Researcher: The target is bacterial archease, with this sequence: MNKKYTVFDHTADLGVEIYGRDEKELFSNAAHAIFDIMTDINAVYTKVERDIHVEGSGLEDLLVNFLREILYLFNGEGLSLHNFLVSEMDSYHIKGTIRGEFFDPNRHRLNMEVKAVTYHRTEVKKGSHGWTALVIFDV

The starting design is a 78-residue minibinder: MSPEELFRYFERRTEAALAAYAEYERRYGGRGEYRERVERFLALSRRMVELLRGSPEYDYALELYEAIRERLYREARR

Structure prediction before any mutation:
């Protein structure tokens, strides 16, 4: 069984550890994690696509900027994510496509509000069995 | 969603989006798509205010929307 993420509780924060076999899967699973925490990702259909391009100064900064863009698209523009398809990336850039639909308050539920993606304890590392990332959400 | 839940969501998403705009501007400054993002944000905000029509929360939601619209258009002109 491939676990995409786990959650740990941290006072007023929510800690998330994310897993992937490579960097592309790690970032796709990070997008899955933040959305599954905020709403039921299984209730989100793939009716629309949005291409995004995010930059950073290294993998940790890139992960924070990437999750912040996804969070903004949901909070600011109502775009709910079903999955993220990476088209290209390195340590400084990620391009890909959000597949999802616009949030429908009659059909979608909010489970938890994520106020911000923080740099607190952010880590991205490669181990012998794949990649892990740690990120703290302000909830 | 009840009107109360929708208003709380509207209020909190507005706060989160303003914080995201501040961090975005600090990080990237003056990106050309800022105005387009503001317009999409405000379109969703208008829809949420209309969903509250007829509820006690409507006047508060409208006041918040107008205040944020003025602030964001001022910032987008840069």

Where do the two meet?

Modeller: All structures and binding effects here are computed, not measured. The binder's first two helices lie against a helical stretch of the target that includes E69, Y72 and F74 through E77. Binder Y21 and R37 meet target Y72, while binder R13 reaches the backbone of target N75 and G76. Nearby, the target's loop residues P105, L110 and E113 receive binder M1, Y9 and R12, respectively.

Researcher: What does Y to L at position 21 of the binder do?

Modeller: This mutant ranks far better than the start. The tyrosine, in helix 1, both hydrogen-bonds to and rests against target Y72. Leucine keeps only the packing, while binder A17 gains contact with Y72 and binder L44 with target G78. A smaller, aliphatic side chain may let the helices settle more snugly, outweighing the lost hydrogen bond. This becomes the best design so far.

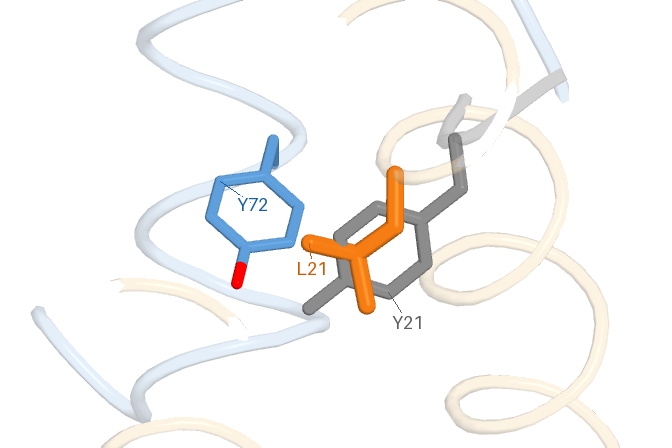
Y to L at position 21 beside target Y72, with the old side chain gray, the new one orange and the target blue. Here and below, any dashes link polar atoms that lie close in one sampled model; only those that persist from model to model count as bonds in the text.

Researcher: And Y to H at position 28 with L to F at position 72?

Modeller: The ranking is about the same, and neither is kept. Binder Y28, in helix 1, only grazes target E55, and histidine finds no lasting partner. Binder position 72, in helix 3, has no stable target contact as either residue, so there seems to be little at stake.

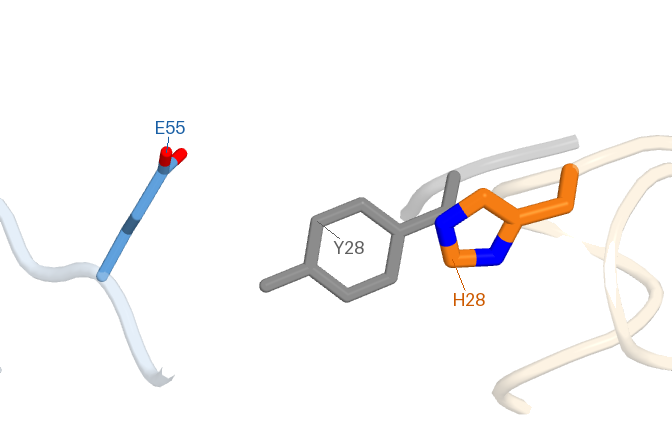
Y to H at position 28, with target E55.

Researcher: What about R to M at position 13 with F to L at position 41?

Modeller: That pair ranks far worse than the best design so far. Methionine in helix 1 still lies against target N75, but its side chain cannot donate arginine's hydrogen bond to the N75 backbone. In helix 2, leucine touches target G76 as phenylalanine does, though without the broad ring. The missing bond is a plausible cause, but either substitution could contribute.

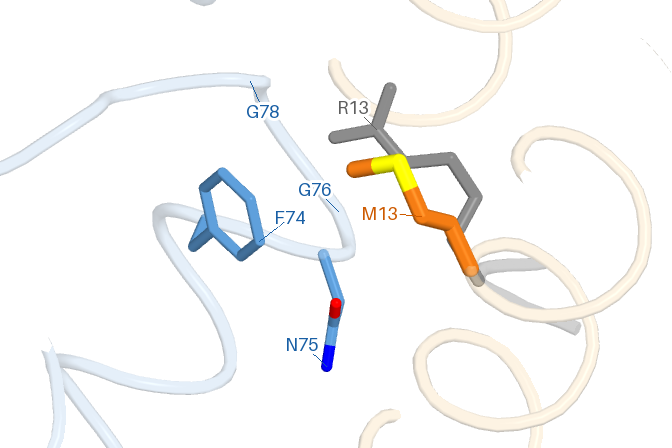
R to M at position 13, with target F74, N75, G76 and G78.

Researcher: How does R to N at position 12 fare?

Modeller: It ranks roughly level, so arginine stays. Binder R12, in helix 1, forms a salt bridge with target E113 and lies against it. Asparagine preserves the packing and offers a neutral hydrogen bond instead, suggesting that the positive charge is dispensable.

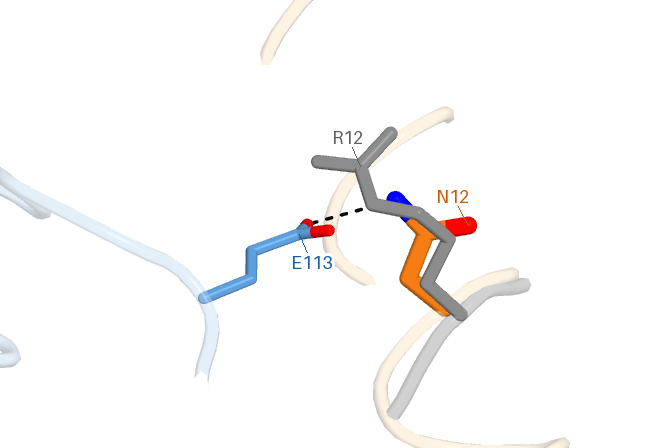
R to N at position 12, with target E113.

Researcher: And R to Y at position 37?

Modeller: It is computed to be strongly unfavorable. Binder R37, in helix 2, makes a salt bridge to target E69 and a backbone hydrogen bond to target Y72. Tyrosine loses both and sits against target G76 and E77 as the binder shifts. New links appear, including salt bridges from binder R8 and R27 to target E113 and E69, respectively, but binder A17 and L21 leave target Y72. The arginine probably helps hold the helices in register.

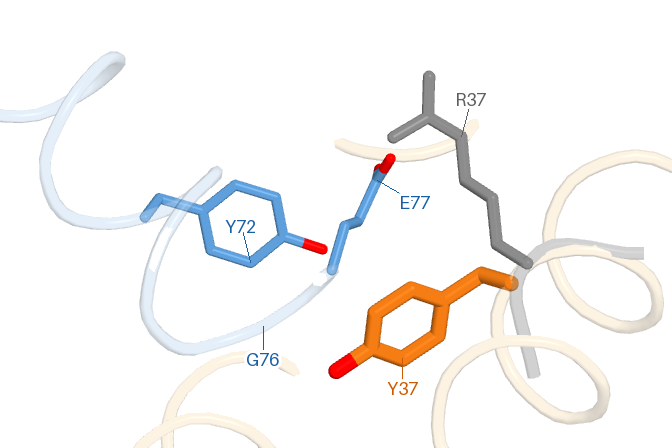
R to Y at position 37, with target Y72, G76 and E77 and the old binder superposed on the new pose.

Researcher: What happens with L to F at position 21?

Modeller: The mutant ranks lower. Phenylalanine still meets target Y72, but binder L44 loses target G78, and binder R27 comes near target R68, another positive charge. With both tyrosine and phenylalanine trailing leucine, an aromatic ring appears to fit this spot less well, with or without a hydroxyl.

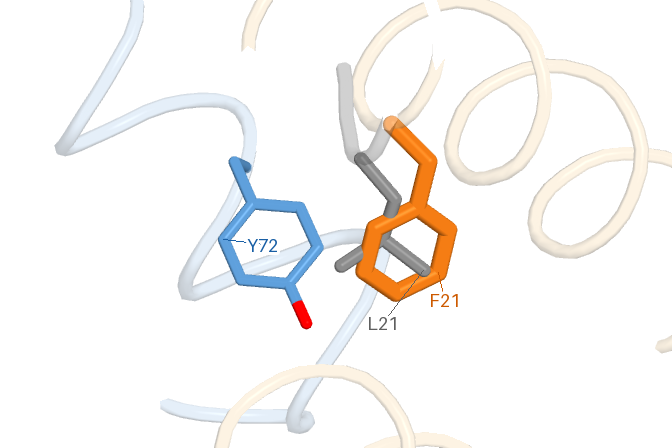
L to F at position 21, with target Y72.

Researcher: How about R to W at position 12 with R to A at position 37?

Modeller: Together they rank far lower. They remove the arginines that pair with target E113 and E69, and the binder cannot be placed reliably enough to describe new contacts. The single substitutions make position 37 the likelier cause, although a bulky tryptophan at 12 could add its own cost.

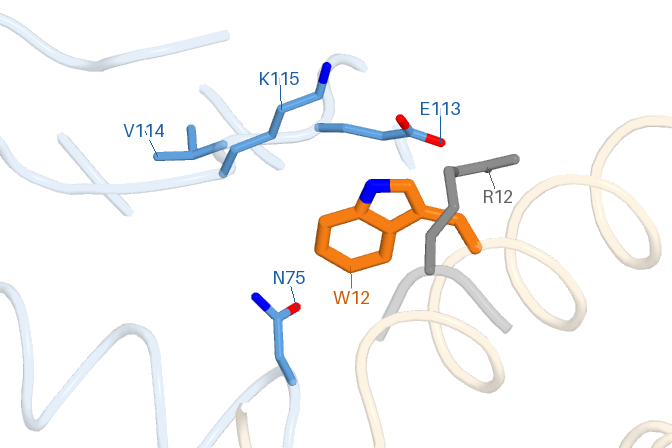
R to W at position 12, with target N75, E113, V114 and K115.

Researcher: And R to V at position 12?

Modeller: It is computed to be about neutral and is not carried forward. Valine touches target E113 without a salt bridge, and binder R8 pairs with that glutamate instead, which may compensate. As with asparagine, the design seems to manage without a charge at 12.

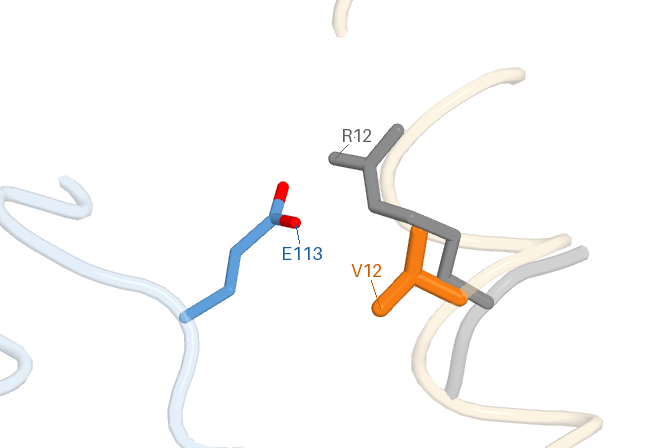
R to V at position 12, with target E113.

Researcher: What of A to S at position 20 with L to K at position 51?

Modeller: This mutant ranks worse. Serine in helix 1 retains alanine's contact with target Y72, but binder A17 loses that ring and binder L44 loses target G78. In helix 2, lysine gives up leucine's faint contact with target P105. Both substitutions put polar groups where nonpolar ones face target rings, which may explain the drop, though their shares cannot be separated.

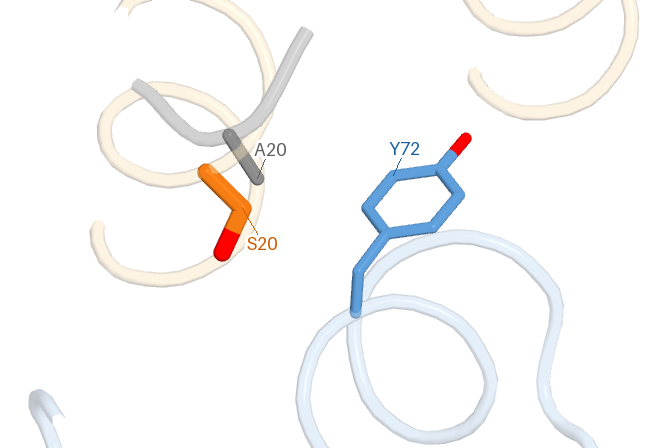
A to S at position 20, with target Y72.

Researcher: What does Y to F at position 9 do?

Modeller: It is computed to be favorable. Binder Y9, in helix 1, lies against target F103 and L110, and phenylalanine keeps both while adding target F74. Removing the hydroxyl probably lets the ring nestle into this hydrophobic cluster without the cost of burying a polar group. F9 joins L21 in the best design so far.

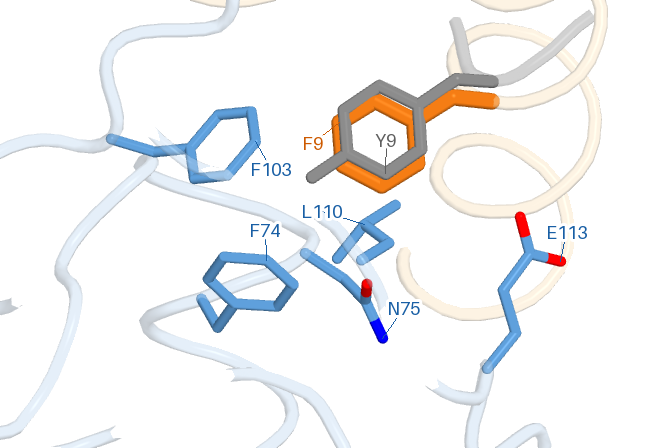
Y to F at position 9, with target F74, N75, F103, L110 and E113.

Researcher: And R to M at position 37 with L to F at position 51?

Modeller: The combination ranks far worse. Its predicted placement is too uncertain to show what either new side chain touches. Methionine is long and flexible like arginine but cannot form the salt bridge to target E69, a likely source of the loss. A larger residue at binder position 51, near target P105, may also matter.

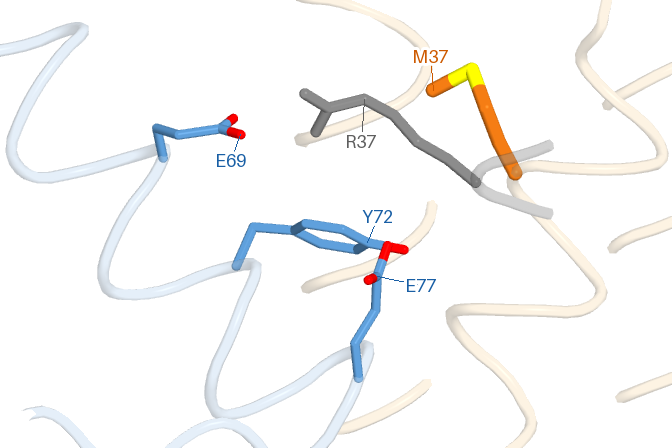
R to M at position 37, with target E69, Y72 and E77 and the mutant superposed on the earlier design's pose.

Researcher: How about L to E at position 44 with E to Y at position 57?

Modeller: This mutant ranks higher. In helix 2, binder L44 contacts target E77, whereas glutamate spreads across G76, E77 and G78. Binder L6 also gains target P105, and binder R47 hydrogen-bonds to the backbone of target F103, although binder A17 and R37 lose packing against target N75 and Y72, respectively. Position 57, in helix 3, has no persistent target contact either way.

That points toward position 44 without isolating it, and the contacts do not explain why an acid is tolerated beside target E77. Both substitutions enter the best design so far.

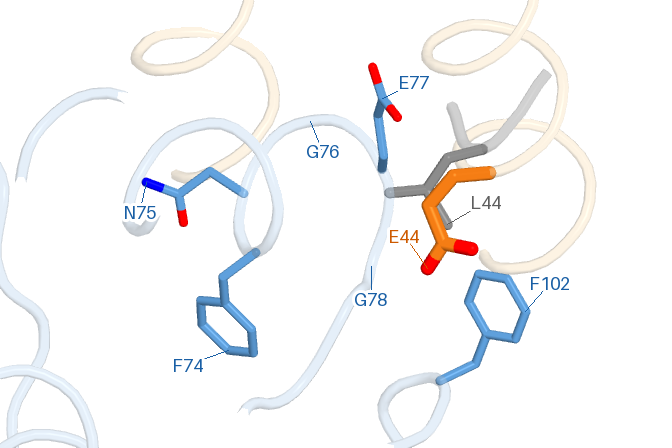
L to E at position 44, with target F74 through G78 and F102.

Researcher: What about L to F at position 21 with L to V at position 51?

Modeller: They are computed to be strongly unfavorable. Phenylalanine stays against target Y72, while the shorter valine hardly reaches target P105, which binder L51 now contacts fully. Despite some added packing elsewhere, two hydrogen bonds disappear: binder R13 to the target G76 backbone, and the binder R37 backbone to target Y72. The ring may disturb the binder's seating, with valine possibly adding to the cost.

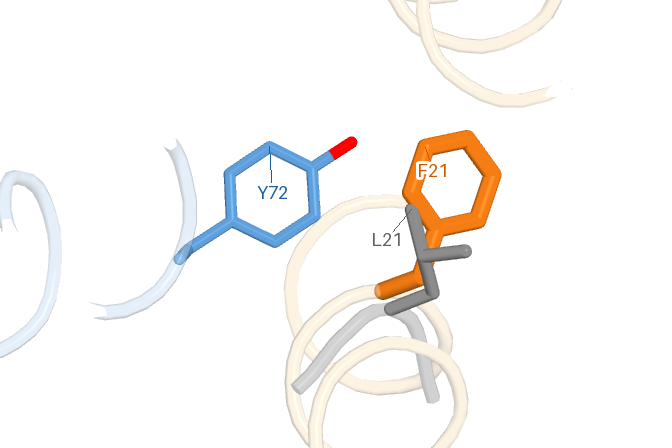
L to F at position 21, beside target Y72.

Researcher: And R to V at position 37?

Modeller: Valine ranks worse. It rests against target Y72, but the salt bridge to target E69 and the backbone hydrogen bond to Y72 are both gone. Nonpolar contact apparently cannot replace those polar links.

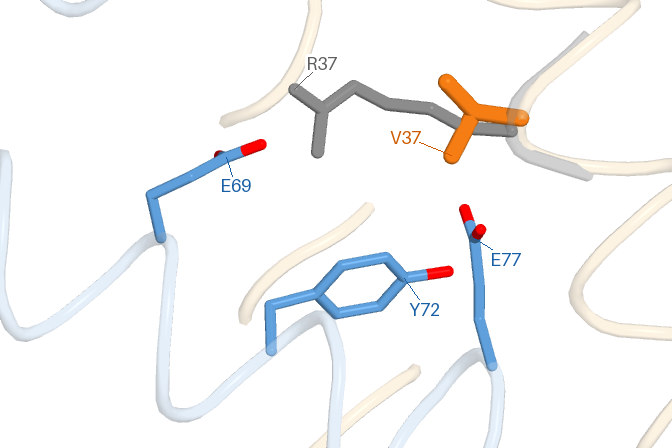
R to V at position 37, with target E69, Y72 and E77.

Researcher: What happens with R to Y at position 37 and E to Y at position 44?

Modeller: The pair ranks lower. Binder Y37 trades arginine's polar links for contact with target Y72, and binder Y44 keeps target E77 and G78 but loses G76. Binder Y24 picks up target E69 and Y72, yet binder R13 and R47 lose their hydrogen bonds to the backbone of target G76 and F103. Since tyrosine at 37 is unfavorable alone in an earlier design, this says little about position 44.

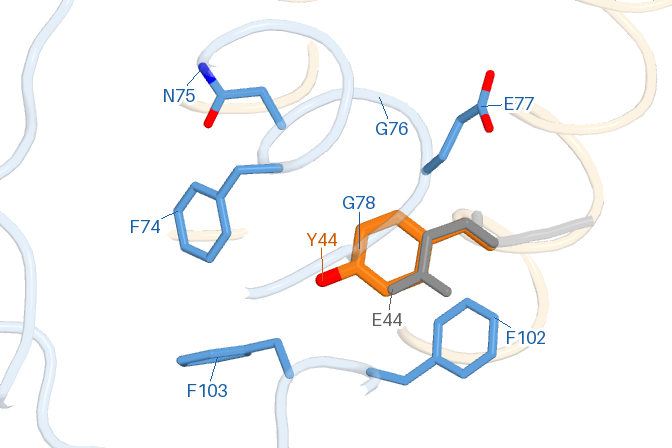
E to Y at position 44, with target F74 through G78, F102 and F103.

Researcher: How does R to F at position 37 with F to M at position 41 fare?

Modeller: It is computed to be unfavorable. Binder F37 lies against target Y72 without either of arginine's polar links, and binder M41 maintains contact with target G76. Binder R13 switches a hydrogen bond from the backbone of target G76 to that of F74. Losing R37 could account for the result, leaving methionine's effect unresolved.

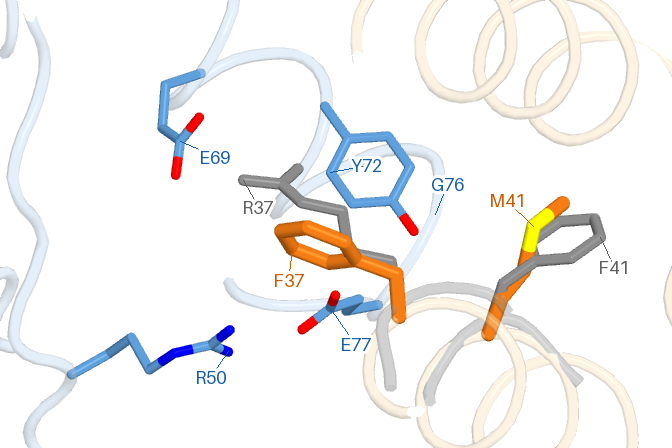
R to F at position 37 and F to M at position 41, with target R50, E69, Y72, G76 and E77.

Researcher: And R to Y at position 13 with L to I at position 51?

Modeller: That mutant ranks far lower. Tyrosine touches target F74, N75 and E113, but forfeits arginine's hydrogen bonds to the backbone of target N75 and G76. Isoleucine preserves the contact with target P105. Arginine's several donors suit backbone carbonyls, so position 13 is the likelier cause, though it never changes alone.

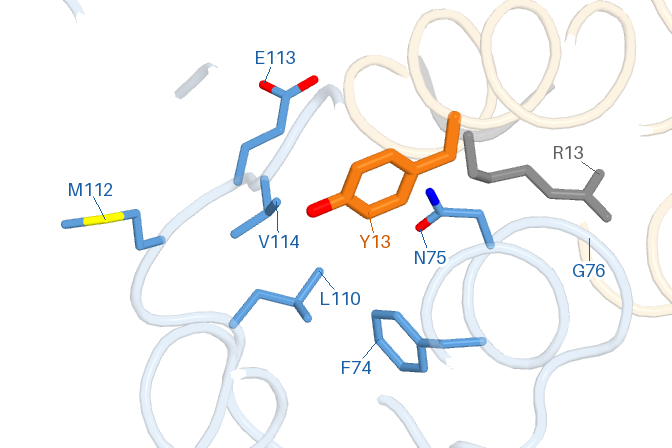
R to Y at position 13, with target residues including F74, N75, G76 and E113.

Researcher: Which design ranks best overall?

Modeller: The one combining Y to L at position 21, Y to F at position 9, L to E at position 44 and E to Y at position 57. It ranks far better than the start, and its interface is predicted with confidence.

Its sequence is: MSPEELFRFFERRTEAALAALAEYERRYGGRGEYRERVERFLAESRRMVELLRGSPYYDYALELYEAIRERLYREARR

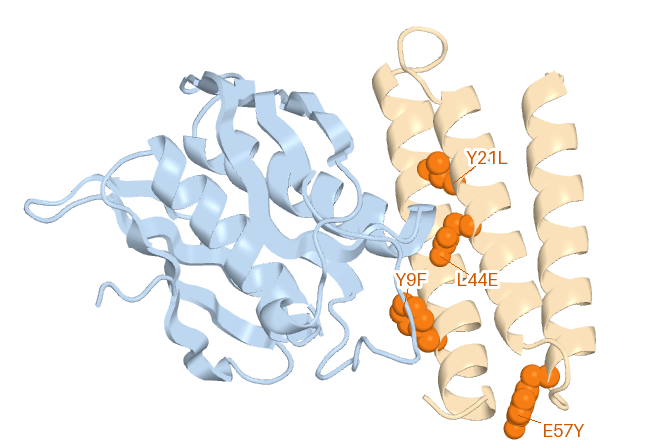
The final complex, with the target pale blue, the binder pale orange and side chains that differ from the start as orange spheres.

Researcher: What does this target want from a binder?

Modeller: The predictions favor two nonpolar patches supported by two arginines. Target Y72 is best met by leucine at binder position 21, alongside alanines at 17 and 20, and the target's F74, F103 and L110 cluster prefers phenylalanine to tyrosine at binder position 9. Binder R37 pairs with target E69, and every mutant replacing it ranks lower. Binder R13 bonds to the backbone of target N75 and G76, though its importance is inferred from paired substitutions.

With that same caution, the predictions favor glutamate at binder position 44, accompanied by tyrosine at 57, and keeping binder F41 against target G76 and binder L51 against target P105. Binder position 12 is more forgiving, accepting asparagine or valine. For predicted binding, the things to avoid are aromatic rings at 21, polar residues at 20 and 51 together, and trading the polar links of R13 or R37 for packing alone.